Scientist: The target is a POTRA domain of the outer membrane protein assembly factor BamA from Nitratidesulfovibrio vulgaris.

Its sequence is: VYINRVLVEGNQKTRDNVVLREMRIADGDMFEGAKLRRSNERLNRTRYFSQVDTELVPTQKEDEVDLKVKVKEQ

The starting nanobody is: QLQLVESGGGLVQAGGSLRLSCTASGFTYIMGWFRQGPGKEREFVASIKWKSGSTNYADSVKGRFTISRDNAKNTLYLQMNSLKSEDTAVYYCAAADFRLRGLRFRVEFAAYWGKGTRVTVSS

Structure prediction before any mutation:
Amino acid sequence: VYINRVLVEGNQKTRDNVVLREMRIADGDMFEGAKLRRSNERLNRTRYFSQVDTELVPTQKEDEVDLKVKVKEQ
Amino acid sequence: QLQLVESGGGLVQAGGSLRLSCTASGFTYIMGWFRQGPGKEREFVASIKWKSGSTNYADSVKGRFTISRDNAKNTLYLQMNSLKSEDTAVYYCAAADFRLRGLRFRVEFAAYWGKGTRVTVSS
């Protein structure tokens, strides 16, 4: 399956780009669990966030998902 | 880093039963079993969402296999009943550290894999 959008939530003080630049998976990429694992490791290493939760969500297209990245700021 | 260790594989006659175990070293959102038969690609068998306990099964194993978990031991189980020669495969424990909404646990979603345990069903 492919990523339609990487959607960042919970970041009121931090811009989306601070989260997105740590990701190793992006809009249009083929999804791989190992790449998301690495992305989560990178986000946690920043120490900007007390919690990082990720979720794959279906879209209208069968072979496509959205990736939700929800963070809690420290 | 999450580690997964499978056990319980072996040789069993058709119609028999076998129970596989997989011990996880840490927290996951979803765990499951995949298998790879001779000359075939790795395929989904069953999954369980860790928090809710919600299960999903491949059509080929529904009614025969049961996935379960023991939260206290951080252990995933696969009870395999009414085994057929077609069930012969290496069985892999797999996990993901993210949630799936309305999606099957596919091979490409697994972030962590065990080494596998071999199940051979003789006729």
């Amino acid at each position: 399956v492919y990523i339609n959008r990487v959607l960042v939530e919970g970041n009121q003080k931090t811009r989306d780009n601070v989260v997105l630049r740590e990701m190793r998976i992006a809009d249009g990429d083929m999804f791989e669990g190992a790449k998301l694992r690495r992305s989560n490791e990178r986000l946690n290493r920043t120490r900007y966030f007390s919690q990082v939760d990720t979720e794959l969500v279906p879209t209208q297209k069968e072979d496509e998902v959205d990736l939700k990245v929800k963070v809690k700021e420290q | 880093q999450l580690q997964l260790v499978e056990s319980g594989g072996g040789l069993v006659q058709a119609g028999g039963s076998l129970r596989l175990s997989c011990t996880a070293s840490g927290f996951t959102y979803i765990m499951g079993w995949f298998r790879q038969g001779p000359g075939k690609e790795r395929e989904f068998v069953a999954s369980i969402k860790w928090k809710s306990g919600s299960t999903n099964y491949a059509d080929s194993v529904k009614g025969r296999f049961t996935i379960s978990r023991d939260n206290a031991k951080n252990t995933l189980y696969l009870q395999m009943n009414s085994l057929k020669s077609e069930d012969t495969a290496v069985y892999y424990c797999a996990a993901a550290d993210f949630r799936l909404r309305g999606l099957r646990f596919r091979v490409e979603f697994a972030a962590y894999w065990g080494k596998g345990t071999r199940v051979t069903v003789s006729s």

Colleague: None of these binders has been made or tested, so the structures and binding effects are all predictions.

Scientist: With residues numbered sequentially along each chain, would the nanobody's Arg101Asn mutant bind better or worse than the starting design?

Colleague: Worse, by prediction. Asn101 keeps the backbone hydrogen bond with target Leu56 and still lies against Glu55 and Val57, but the salt bridge to Glu55 becomes a hydrogen bond. Binder Arg106 also loses target Val1. The charge pair seems worth having, even with the target's positive Lys68 nearby.

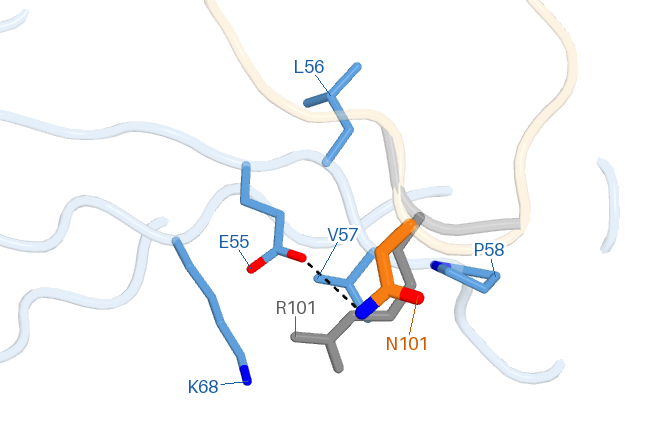
Arg101Asn near target Glu55, Leu56 and Lys68, with the old side chain gray, the new one orange and target residues blue. These views use one predicted model apiece and draw its polar contacts as dashes; the discussion ignores those that don't recur across predictions.

Scientist: How is predicted binding affected by Leu103Val?

Colleague: Negatively. Leu103 rests against target Leu56, Pro58 and Val65. Valine keeps the latter two but trades Leu56 for Val57, so it may be too short to fill this hydrophobic patch.

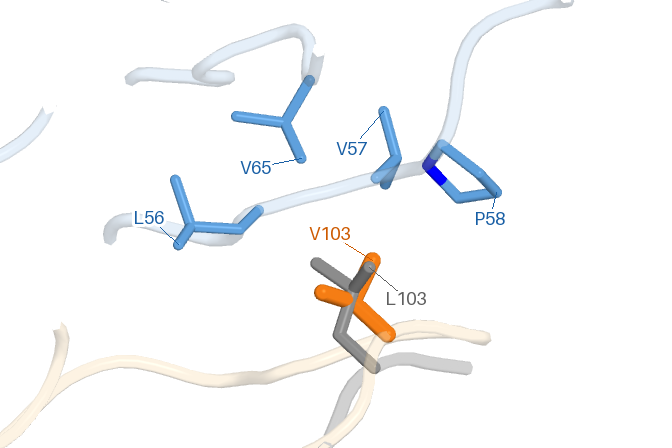
Leu103Val with target Leu56, Val57, Pro58 and Val65.

Scientist: Judge the Tyr112Trp mutant: does predicted binding drop?

Colleague: No, it climbs, and this becomes the running best. Both rings lie against target Arg37, and binder Asp97 gains a hydrogen bond to target Asn40. The broader indole may offer the arginine a better surface, though the Asp97 bond could also contribute.

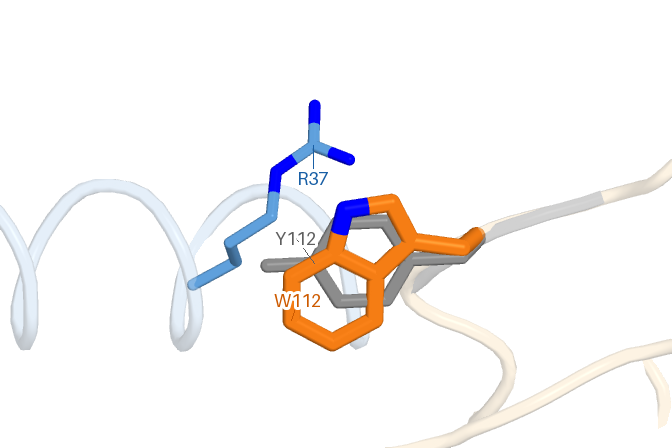
Tyr112Trp beside target Arg37.

Scientist: With Trp112 carried forward, is Ala110Leu good or bad for binding?

Colleague: Very bad, as modelled. Ala110 only grazes target Gly33 and Ala34, at the start of a helix, and leucine finds no lasting contact. Binder Ala111 gains contact with Gly33, but Phe98 loses it, while Asp97 and Arg106 lose target Asn40 and Val1, respectively. The extra bulk probably shifts the binding loop.

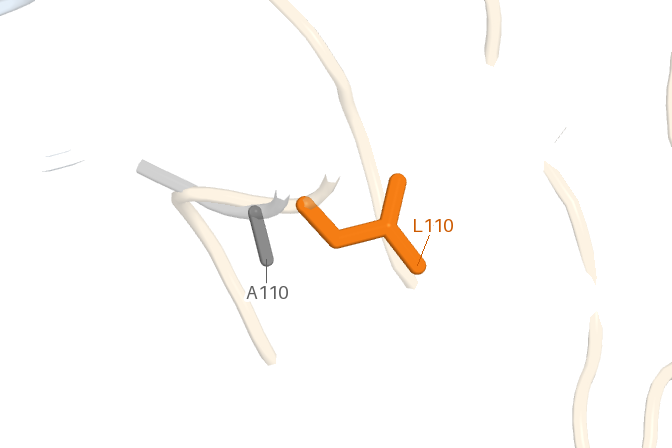
Ala110Leu, with no target residue near enough to show.

Scientist: What verdict would you give Phe98Asn?

Colleague: Favourable; predicted binding goes up, and Asn98 joins Trp112 in the running best. Phenylalanine touches target Phe31, Gly33, Leu36, Thr54 and Leu56, whereas asparagine keeps only Leu36 and Thr54. However, neighbouring binder Asp97 gains backbone hydrogen bonds to target Asn40 and Thr54. The smaller residue may let the loop settle into bonds that outweigh the lost packing.

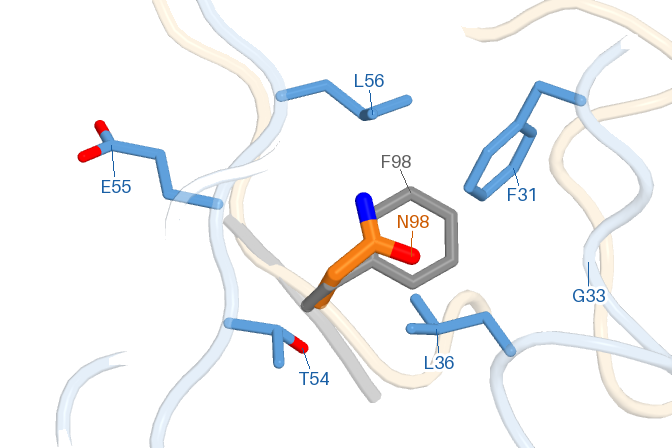
Phe98Asn among target Phe31, Gly33, Leu36, Thr54 and Leu56.

Scientist: From there, which direction does binding move with Ala110Val?

Colleague: Sharply downward in the prediction. Alanine's light touch on target Gly33 and Ala34 disappears with nothing stable in its place, and binder Arg106 loses target Val1. Even a small branched side chain appears to be too much here.

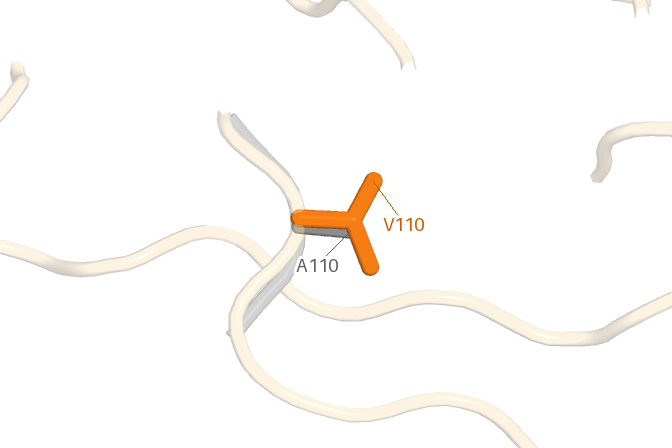
Ala110Val, with the old binder overlaid on the new pose and no target residue near enough to show.

Scientist: Would the Arg101Tyr mutant bind better or worse than the running best?

Colleague: It is predicted to bind worse. Tyrosine preserves the packing against target Glu55 and Val57 and the backbone bond with Leu56. It removes the like charge near Lys68, but that apparently fails to repay the lost Glu55 salt bridge.

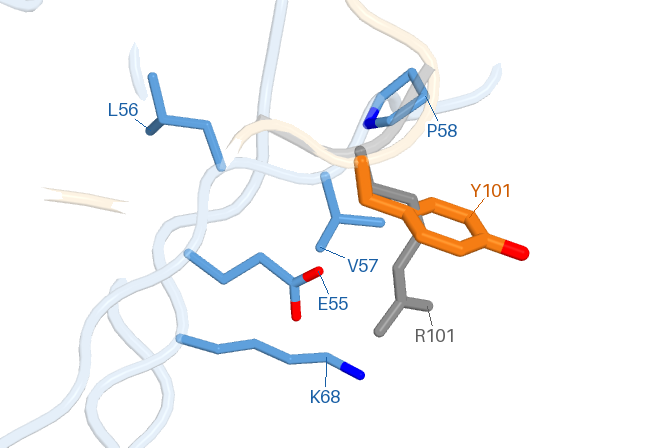
Arg101Tyr with target Glu55, Leu56, Val57 and Lys68.

Scientist: How does Arg101Leu affect binding?

Colleague: Negatively, as computed. Leucine also keeps that packing and backbone bond while giving up the salt bridge to target Glu55. Hydrophobic contact along this strand seems a poor replacement for charge pairing.

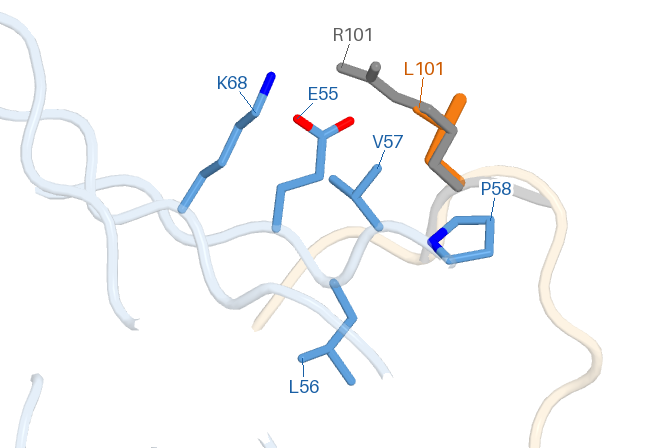
Arg101Leu with target Glu55, Leu56, Val57 and Lys68.

Scientist: Does binding drop with Arg99Trp?

Colleague: Yes, it is expected to drop. Tryptophan retains the backbone hydrogen bonds with target Thr54 and Leu56 and the contact with Glu55. What goes is the salt bridge Arg99 makes with target Asp53 in the running best, which suggests this acidic strand favours a positive partner here too.

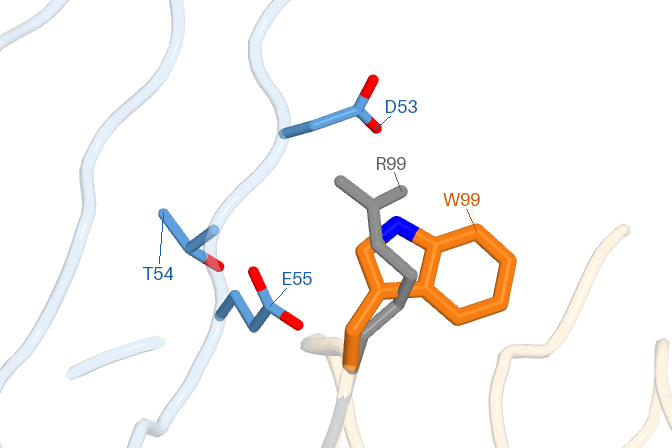
Arg99Trp alongside target Asp53, Thr54 and Glu55.

Scientist: Good or bad for predicted binding: Asn98Gly?

Colleague: Bad. Asparagine sits against target Leu36 and Thr54, while glycine merely brushes Thr54. Binder Asp97 loses its backbone bond to target Asn40, and binder Ala111 its packing against target Arg37. Although asparagine improves on phenylalanine, removing the side chain altogether may leave the loop too flexible and unsupported.

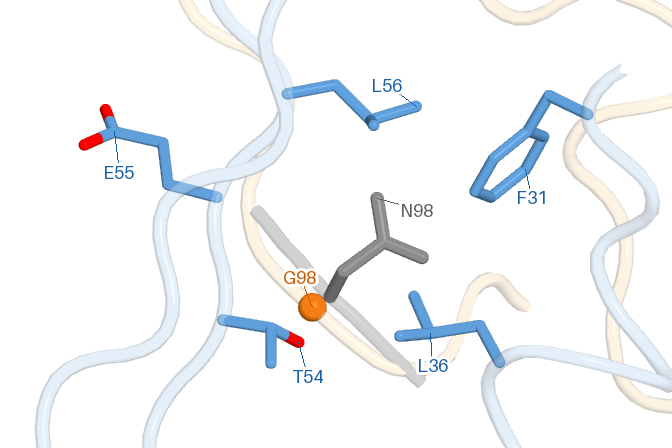
Asn98Gly among target Phe31, Leu36, Thr54 and Leu56.

Scientist: What is your verdict on Arg101Val?

Colleague: Very unfavourable; predicted binding falls a long way. The mutant cannot be placed reliably on the target, so its contacts are unknown. Valine cannot replace the salt bridge to target Glu55, but that alone doesn't explain why it fares worse than leucine.

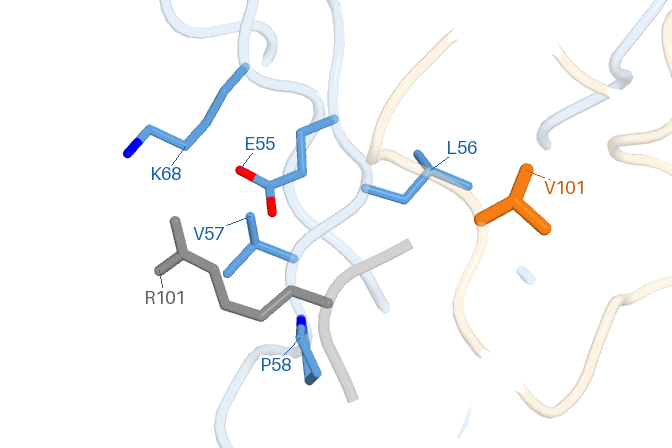
Arg101Val overlaid on the earlier design's pose, with target Glu55, Leu56, Val57 and Lys68.

Scientist: Which way does binding move with Trp112Gln?

Colleague: Steeply downward, by prediction. No trustworthy bound arrangement emerges, so I can only infer that losing the aromatic face against target Arg37 is costly.

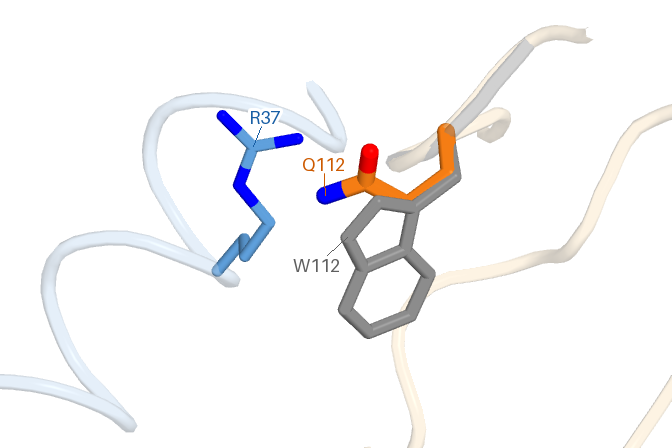
Trp112Gln overlaid on the earlier design's pose, beside target Arg37.

Scientist: Would Leu103Trp bind better or worse than the running best?

Colleague: Far worse, as modelled. Tryptophan keeps target Pro58 and Val65 and reaches Val1, but loses Leu56. Binder Tyr29, Asn98 and Arg101 gain packing against target Asp53, Leu56 and Pro58, respectively, without rescuing it. Leucine's fit in this patch probably matters more than added contact elsewhere.

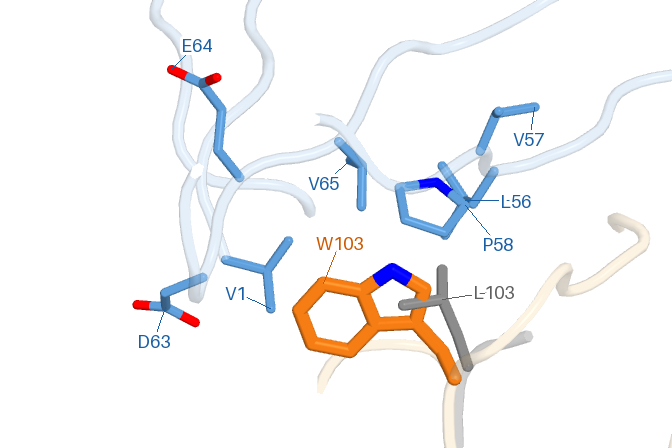
Leu103Trp with target Val1, Leu56, Pro58 and Val65.

Scientist: How is binding affected by Leu103Glu?

Colleague: Very negatively in the prediction. Glutamate keeps only target Val65, losing Leu56 and Pro58, and binder Asp97 stops resting against target Arg37. A carboxylate is costly to strip of water, which likely makes it a poor match for this nonpolar surface.

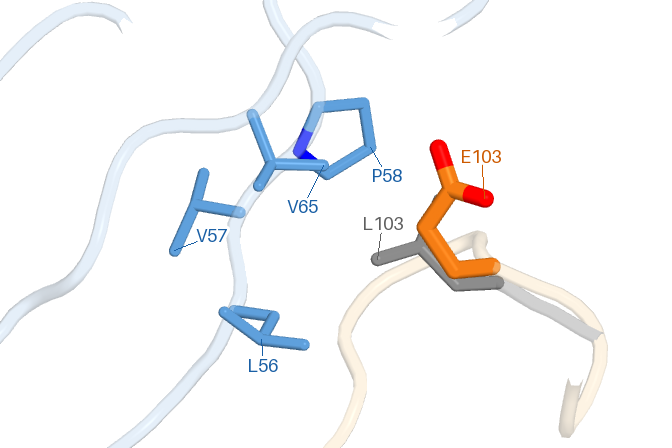
Leu103Glu with target Leu56, Val57, Pro58 and Val65.

Scientist: Judge Ala110Ile: does predicted binding drop?

Colleague: Yes, it drops greatly. Alanine skims target Gly33 and Ala34, but isoleucine yields no dependable complex to compare. Taken with leucine and valine, it suggests that a position making little contact can still need to stay small.

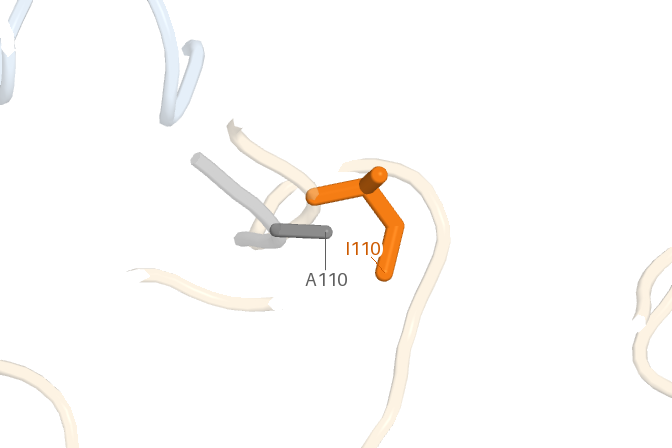
Ala110Ile, with no target residue close enough to draw.

Scientist: Is the Glu108Asn substitution good or bad for binding?

Colleague: Very bad, as computed. The backbone bond with target Gly33 survives, while the side chain's hydrogen bond moves from the backbone of target Val1 to that of Phe31. Glutamate's reach or charge may matter, but this exchange doesn't readily explain so large a loss.

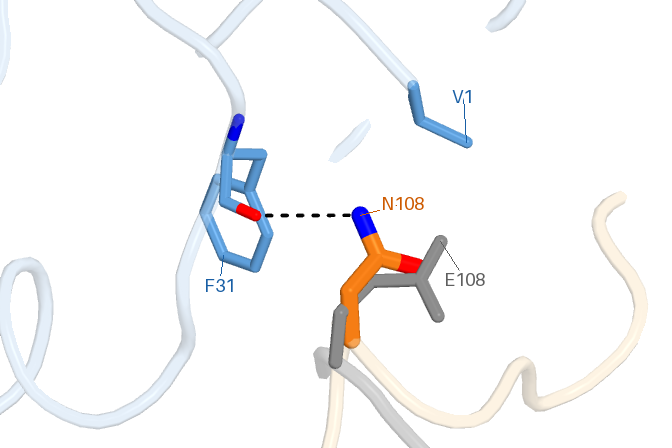
Glu108Asn with target Val1 and Phe31.

Scientist: What verdict does Ala111Ser get?

Colleague: Unfavourable; predicted binding goes down. Serine keeps the backbone hydrogen bond to target Arg37, and now touches Gly33 and bonds to its backbone. However, both it and binder Asp97 lose packing against Arg37, and binder Arg106 loses target Val1. The new polar bond seems not to cover those losses.

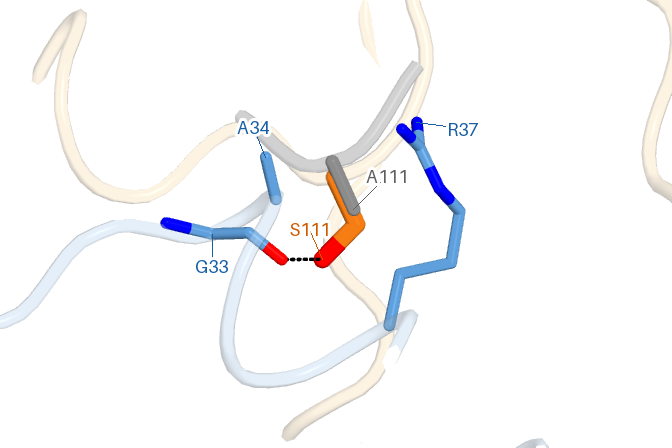
Ala111Ser near target Gly33, Ala34 and Arg37.

Scientist: Which direction does binding take with Trp112Glu?

Colleague: Far downward, by prediction. Glutamate still lies against target Arg37 and even forms a salt bridge with it, while binder Asn98 gains target Leu56. Yet binder Asp97 loses its hydrogen bonds to target Asn40, and binder Ala111 its backbone bond to Arg37. An aromatic ring may support this network in a way that an opposite charge cannot.

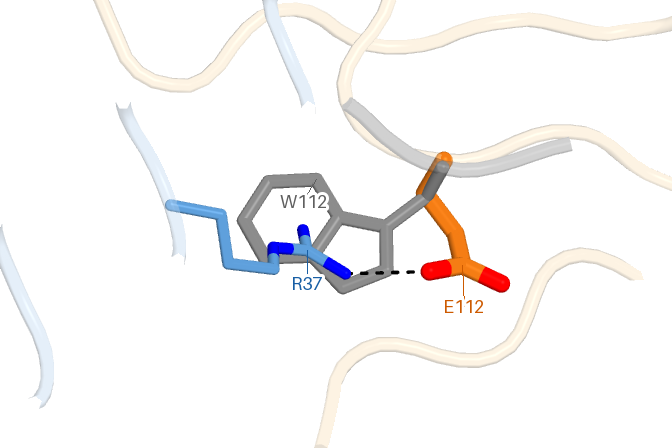
Trp112Glu beside target Arg37.

Scientist: Which design is best overall?

Colleague: The one carrying Tyr112Trp and Phe98Asn. It is predicted to bind far better than the starting nanobody, and its interface is modelled with confidence.

Its sequence is: QLQLVESGGGLVQAGGSLRLSCTASGFTYIMGWFRQGPGKEREFVASIKWKSGSTNYADSVKGRFTISRDNAKNTLYLQMNSLKSEDTAVYYCAAADNRLRGLRFRVEFAAWWGKGTRVTVSS

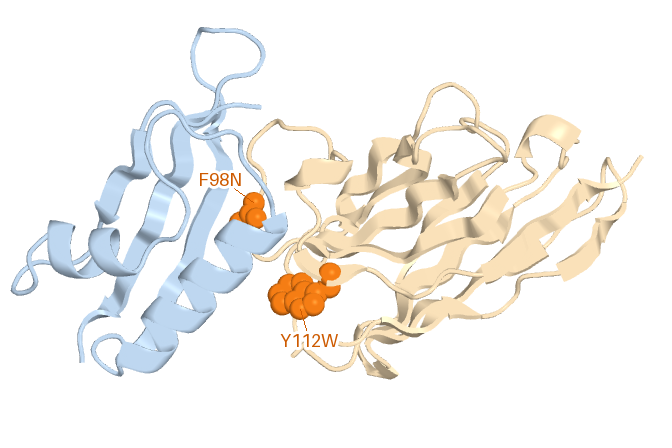
The whole final complex, with the target pale blue, the binder pale orange and the Phe98Asn and Tyr112Trp side chains as orange spheres.

Scientist: So what does this target want from a binder?

Colleague: The predictions favour a loop that pairs its backbone with the target strand at Thr54 and Leu56, with binder Arg99 and Arg101 meeting target Asp53 and Glu55. Binder Leu103 suits the hydrophobic patch of target Leu56, Pro58 and Val65. Binder Leu100 and Phe109 also cover Leu56, though no mutant probes them.

Along the target helix, they favour tryptophan at binder position 112 against Arg37, and asparagine at 98, which appears to help binder Asp97 bond to target Asn40 and Thr54. They also favour keeping the binder's Glu108, Ala110 and Ala111.

On the binder, they argue against neutral replacements for either arginine, added bulk at 110, a shorter, bulkier or charged residue at 103, glycine at 98, and losing the ring at 112. A new salt bridge or hydrogen bond is best judged together with the contacts lost around it.